Substitutions in a minibinder against a SnoaL-like protein

The target is a SnoaL-like domain-containing protein from Nocardioides, possibly a single domain of it: MPRLPPVDRLDLDDLVHRYAVLVDQRAFTAVGELFTPDAELVLPDPPTSLRPTVEVRGRDAVIGALGRLTGFAATFHAVVGRVADADPGDPDRATGRVACEAHHVSVDEDGRARDLTWYLHYDDAYARIDDRWLIARRALSVDVIATGPVRKVRADG

The starting design is an 89-residue minibinder: RTKEEKKAEILNEFKELKADVKAGKVDPEEAIQKLREIAEKAKSYGLTALYDLVMSLADDAQDAFDNGEFDNNDAIDTLIDIINFYNAI

In silico complex, binder last:
């Protein structure tokens, strides 16, 4: 397998982690800027399927879809593994696979806090446009769901 | 009815069950029975991932109940987890 140049590997690593940091900060407009203008985000449909089945196209639609997370008091996307590979035919393209623990923490009207955790993978396609690596396609697969109690959620009021 | 309307109907049934448990109108064992009933309805609507999650939770709840380890708060926690499943991304 051809390796990406070291600077491209570092830039893609930053891109992947930047998505996680910004989503948890609720900076969804900034998350949209990490995607190409015509990018695809392919999501599971939890009531129906945990496989990537719902196609979301374009930055505005990506921002809108991620807005669903505002229903949680907190989220925490722990990126636990990342690989990226060069496209052998195009130095401005790459693919990647990301392992992530996505924690979704709710606080009920009575103050009860719960965590719903997705053990998931992203299958990514990346494109370099104007010397910036961006996400052209991200497909999300949920492998495992864990649920549990939460002792405390920090209030940002 | 559309798929989105069916999803919303099922979600609302879980929210109503949570309210009934909080109000003391449904006890923990009744809550387990109602979870299974709502899950079967969800399956009939093609909401297969939800059906699998809820039946697994109901099985665990029944085991806990049989051991004297499932009370109203546990039923409420179960329902919170199900409702959160709809919003995760």

The site combines a hydrophobic region around the target's Leu69, Phe72 and Trp118, a strand surface bearing Arg112 and Arg114, and a loop around Pro47. The binder meets it with helices 1, 3 and 4 and its C-terminal tail. All structures and outcomes here are computed, and none is measured. Each round substitutes binder residues in the baseline, the best design so far.

Round 1. What does A88D, in the tail, do to the starting design?

Result: It is predicted to bind far worse. Ala88 nestles against the target's His104 and Trp118, whereas with aspartate the model cannot place the binder reliably. A larger, charged group probably fits poorly among these rings.

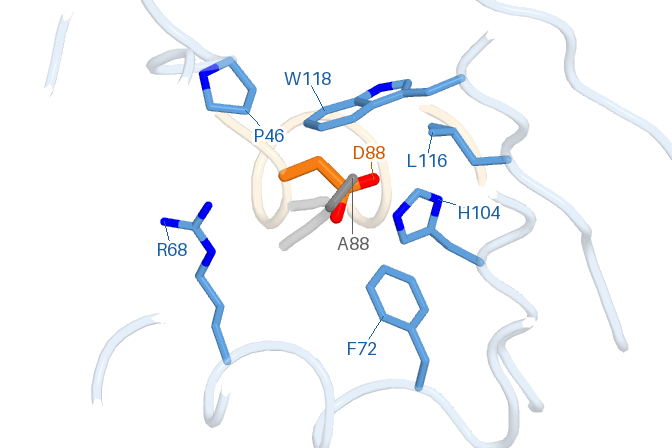
A88D overlaid on the earlier pose near target His104 and Trp118, with the old side chain gray, the new orange and target residues blue. Only one of the repeated predictions is pictured each time, with dashes for its possible hydrogen bonds; only those that persist from model to model count as bonds in the text.

Round 2. How do L47I, in the loop before helix 3, and I80L, in helix 4, fare?

Result: The pair scores below the baseline. Ile47 loses leucine's contact with the target's Pro47, and Leu80 keeps the target's Asp108 and Arg114 but loses Arg112. Both remain hydrophobic, so shape may matter, though their effects cannot be separated.

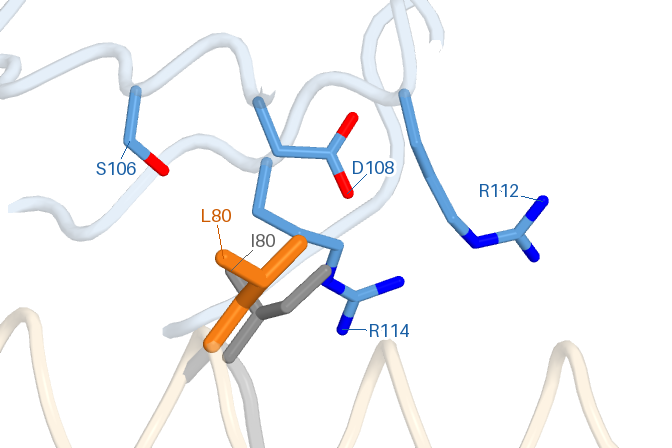
I80L beside target Asp108, Arg112 and Arg114.

Round 3. What follows from D81E in helix 4 and I89E at the C-terminus?

Result: By the model, binding is far less likely. Glu81 preserves aspartate's interactions with the target's Arg114 and Thr147. Glu89 gains a salt bridge to the target's Arg68 but gives up Leu43, Ala65 and Leu66, making lost hydrophobic contact the likelier cause.

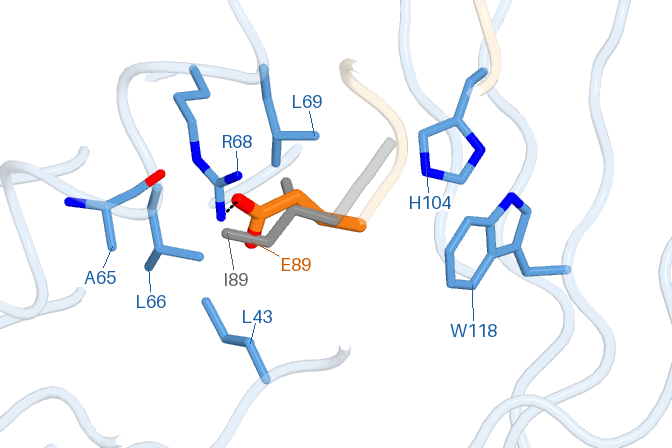
I89E among target Leu43, Leu66, Arg68 and Leu69.

Round 4. What happens with T48L in helix 3 and N84L in helix 4?

Result: The combination is computed to be strongly unfavorable. Leu48 adds a backbone hydrogen bond to the target's Thr48. Leu84 still touches the target's Phe72 and Leu116 but cannot make asparagine's hydrogen bond to Ser106, which may account for the drop.

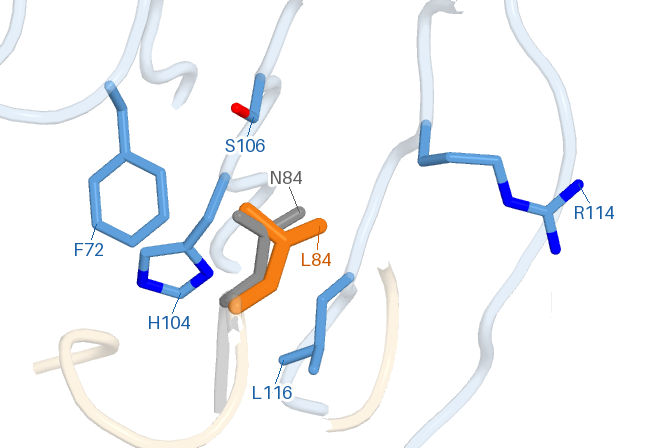
N84L near target Phe72, Ser106 and Leu116.

Round 5. How does I80S fare alone?

Result: It scores level with the baseline and is not kept. Ile80 lies against the target's Asp108, Arg112 and Arg114, while serine only grazes this surface. A hydrophobic side chain seems optional among such charged neighbors.

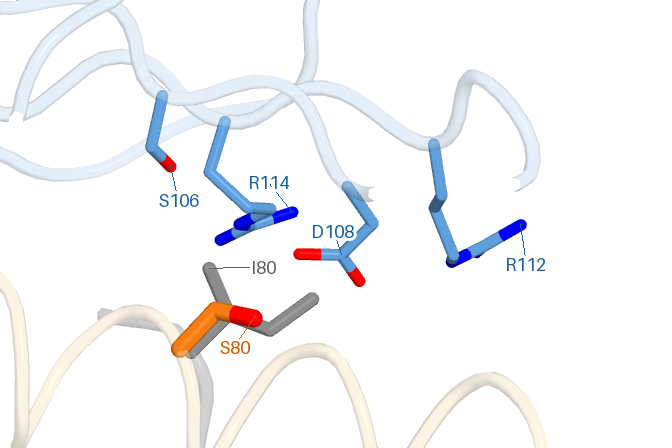
I80S beside target Asp108, Arg112 and Arg114.

Round 6. What do F85Y in helix 4 and I89L do together?

Result: The variant is predicted to bind worse. Tyr85 keeps the target's Pro46, Leu50 and Ile145 and adds a hydrogen bond to Pro46's backbone. Leu89 loses the target's Ala65 but gains a backbone hydrogen bond to His77. The contacts offer no clear explanation.

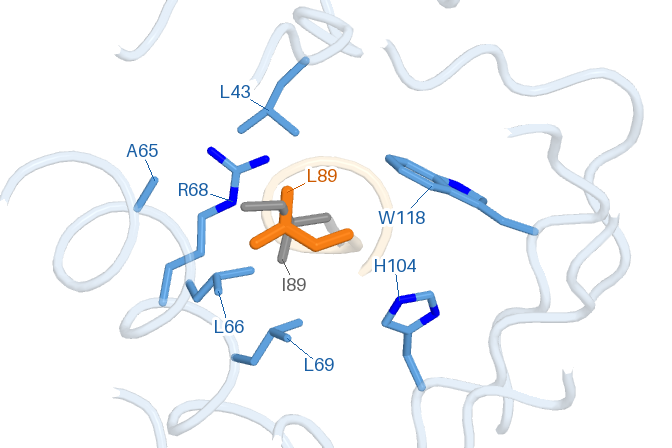
I89L among target Leu43, Ala65, Leu66 and Leu69.

Round 7. What is the effect of N73D and Y86F, both in helix 4?

Result: This design scores above the baseline and replaces it, carrying both substitutions forward. Asn73 hydrogen-bonds to the target's Arg112, and the negatively charged Asp73 forms a salt bridge with it. Phe86, like tyrosine, rests against the target's Pro47. The charge pairing is attractive, but either substitution could be responsible.

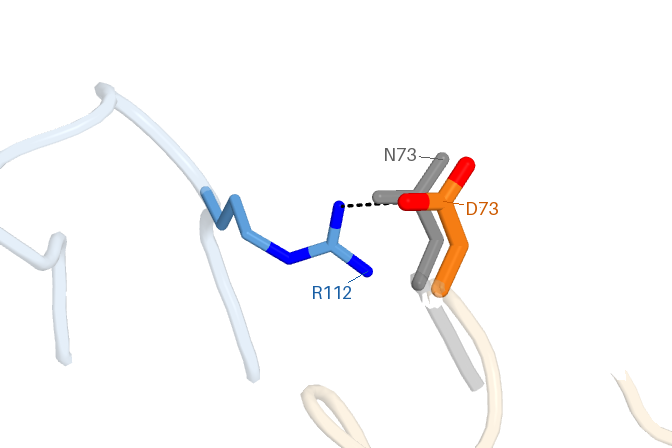
N73D next to target Arg112.

Round 8. How does the new baseline respond to D77G and I82V in helix 4?

Result: Predicted binding is about unchanged, and neither is kept. Glycine forfeits Asp77's salt bridges to the target's Arg112 and Arg114, while position 82 has no lasting target contact either way. Those bridges appear dispensable, perhaps because binder Asp73 and Asp81 face the same arginines.

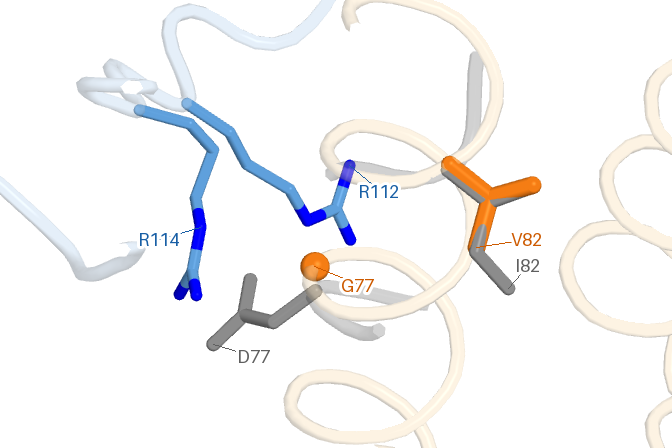
D77G and I82V, with target Arg112 and Arg114.

Round 9. What about I76L and D81L, also in helix 4?

Result: Together they score far below the baseline. Leu76 touches the target's Arg112 as isoleucine does. Leu81 reaches the target's Leu116 but loses aspartate's salt bridge to Arg114 and hydrogen bond to Thr147, suggesting that this spot prefers a carboxylate.

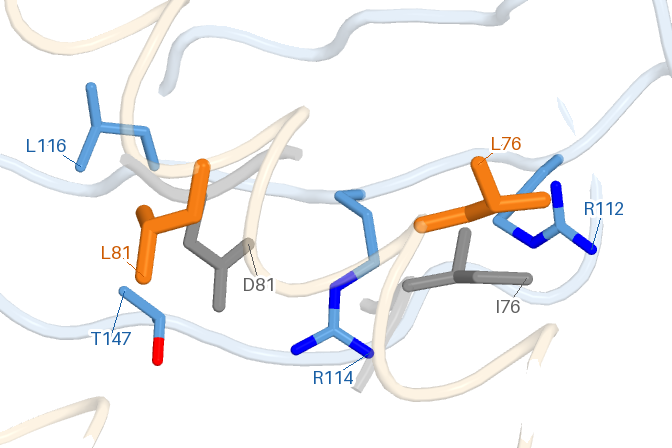
D81L and I76L near target Arg112, Arg114 and Thr147.

Round 10. What comes of R1M at the N-terminus and T78V in helix 4?

Result: The computed effect is neutral, so the baseline stays. Neither position holds a sustained contact with the target before or after, which plausibly explains the indifference.

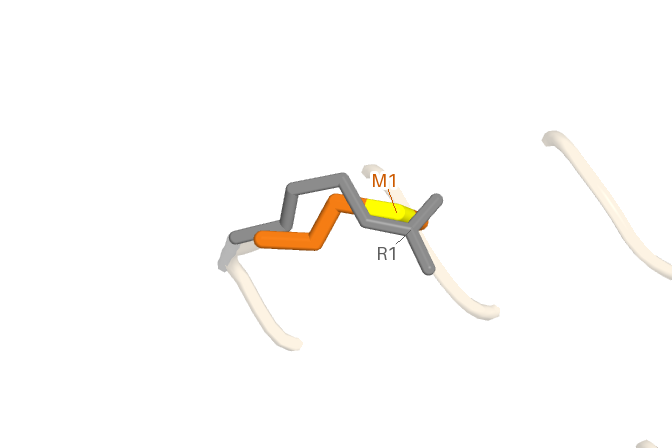
R1M, with no target residue near enough to draw.

Round 11. Where do N84Y and I89Q leave the design?

Result: It is far less likely to bind, by the model. Tyr84 trades the hydrogen bond with the target's Ser106 for one to Val107's backbone and loses Leu116. Gln89 hydrogen-bonds to the backbone of the target's Ala65 but loses Leu66. Either the bulky ring or the polar terminal side chain could be the problem.

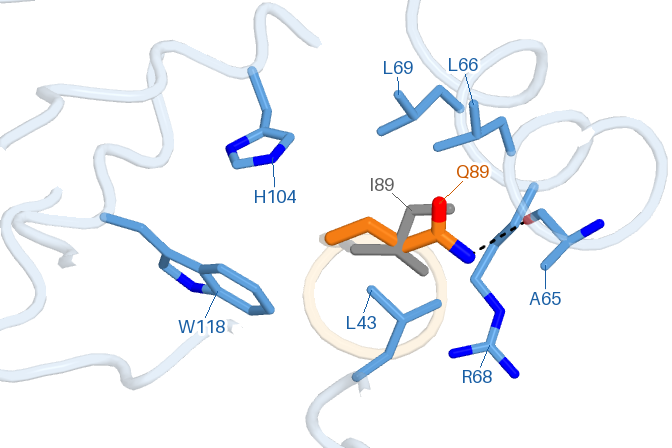
I89Q among target Ala65, Leu66, Arg68 and Leu69.

Round 12. How do K22N in helix 1 and D77Y perform?

Result: Predicted binding is worse. Asn22 replaces lysine's salt bridges to the target's Glu109 and Asp110 with hydrogen bonds to Asp110 and Arg112. Tyr77 touches the target's Arg112 and Arg114 without pairing charges. Since round 8 tolerates an uncharged position 77, tyrosine's bulk or the missing lysine is the likelier cost.

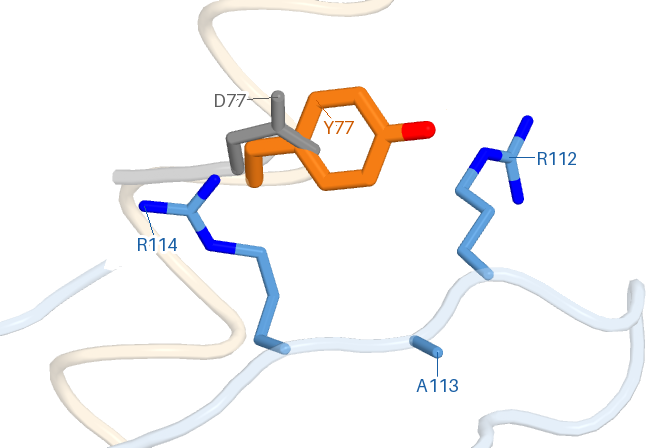
D77Y beside target Arg112 and Arg114.

Round 13. What do L50F in helix 3 and A88Q bring?

Result: The pair is computed to be highly unfavorable. Phe50 still touches the target's Pro47 but loses the backbone hydrogen bond to it. Gln88 leaves the target's His104, touches Leu116 and hydrogen-bonds to Trp118. Crowding at position 88 would fit round 1, though Phe50 may contribute.

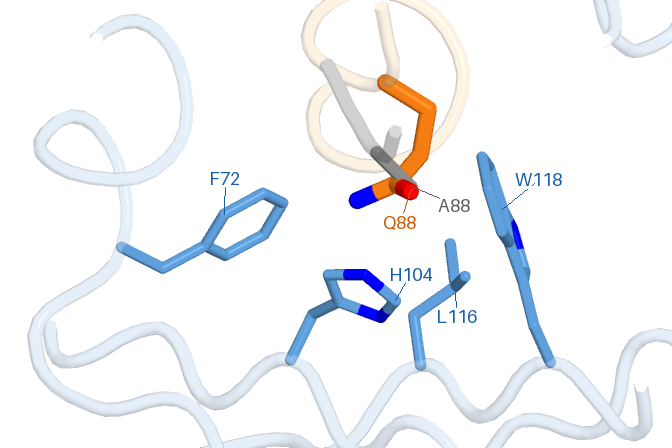
A88Q near target His104, Leu116 and Trp118.

Round 14. How does L53F, in helix 3, compare with the baseline?

Result: It is predicted to bind better and becomes the baseline. Leu53 makes no persistent target contact, while the larger phenylalanine reaches the target's Ile145. The ring probably extends the hydrophobic patch that binder Phe85 already forms there.

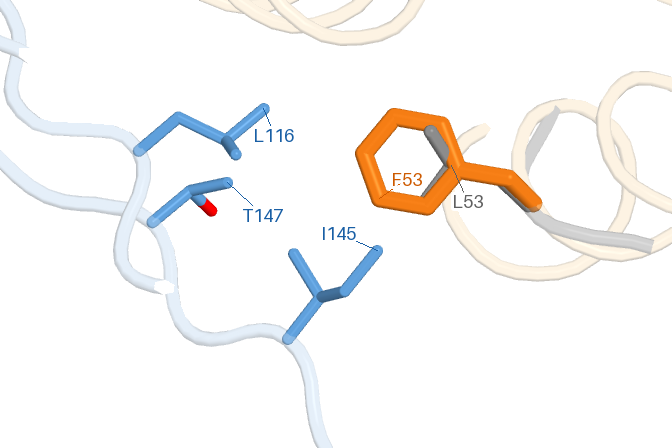
L53F near target Leu116, Ile145 and Thr147.

Round 15. What does F53E do at that position?

Result: It scores far below the baseline. Glutamate loses the target's Ile145 and finds no other partner. A charge beside a hydrophobic patch is likely costly, and it may also disturb the binder's own packing.

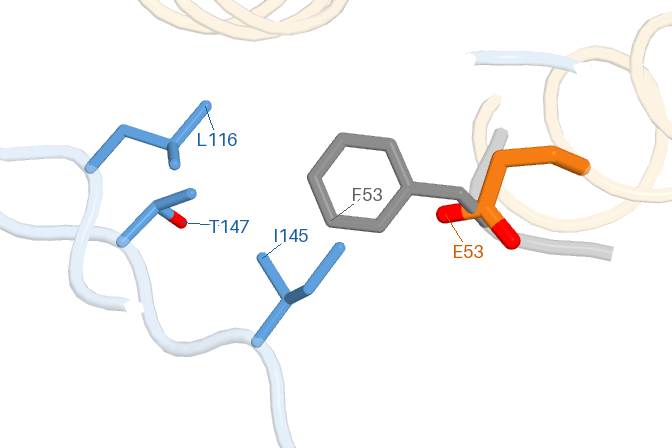
F53E near target Leu116, Ile145 and Thr147.

Round 16. And D73Y, in helix 4?

Result: The model finds it about as likely to bind, and Asp73 stays. Tyrosine still lies against the target's Arg112, without the salt bridge or backbone hydrogen bond. The charge thus seems unnecessary, which cautions against crediting it alone for round 7.

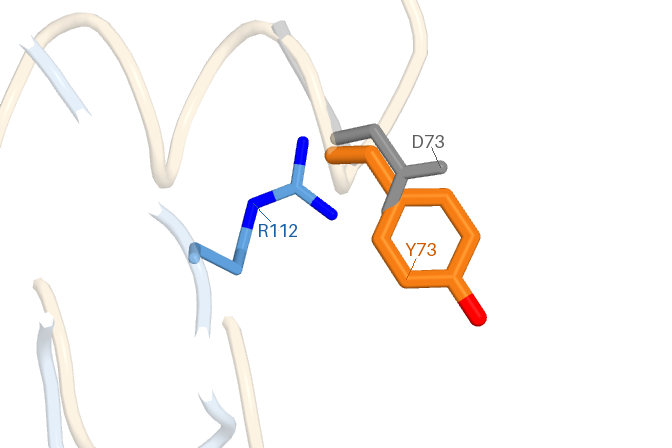
D73Y next to target Arg112.

Round 17. How does L47P affect the design?

Result: The substitution is computed to be unfavorable. Proline loses Leu47's contact with the target's Pro47 and only brushes its Thr48. Isoleucine loses the same contact in round 2, so leucine's reach probably matters, although proline also restricts the backbone.

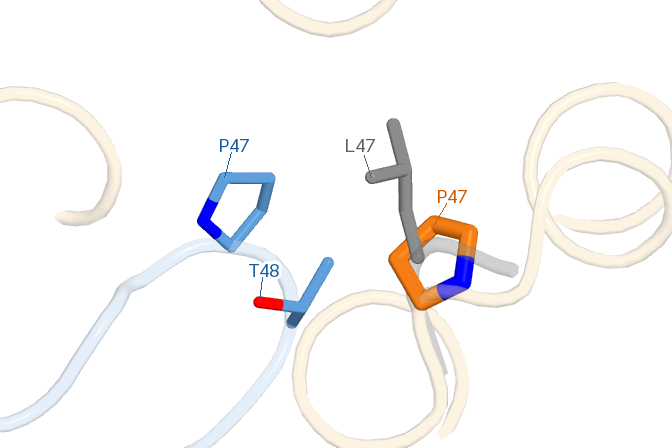
L47P beside target Pro47 and Thr48.

The best design comes from round 14. It carries L53F, N73D and Y86F, has a confidently modelled interface, and is predicted to bind far better than the start: RTKEEKKAEILNEFKELKADVKAGKVDPEEAIQKLREIAEKAKSYGLTALYDFVMSLADDAQDAFDNGEFDNDDAIDTLIDIINFFNAI

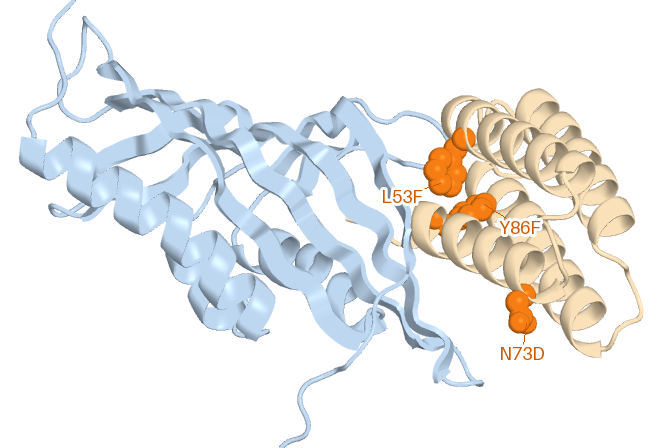
The final complex, target pale blue and binder pale orange, with side chains that differ from the start as orange spheres.

The predictions favor hydrophobic side chains of particular sizes: binder Phe53 and Phe85 against the target's Ile145, Leu47 and Leu50 against its Pro47, small Ala88 beside its His104 and Trp118, and Ile89 by its Leu43 and Leu69. Phe86 and Asp73 score well as a pair.

Among polar residues, they favor keeping binder Asn84 at the target's Ser106, Asp81 at its Arg114 and Thr147, and Lys22 at its Glu109 and Asp110. These preferences, like those at binder positions 50, 85 and 89, rest on paired substitutions and are less certain. Binder positions 73, 77 and 80 touch the target but each tolerates a very different side chain.

The model argues most clearly against acidic residues at binder positions 53 and 88 and proline at 47, and more tentatively against a polar residue at 89 or added bulk at 84 and 88. A new hydrogen bond or salt bridge does not by itself promise better predicted binding.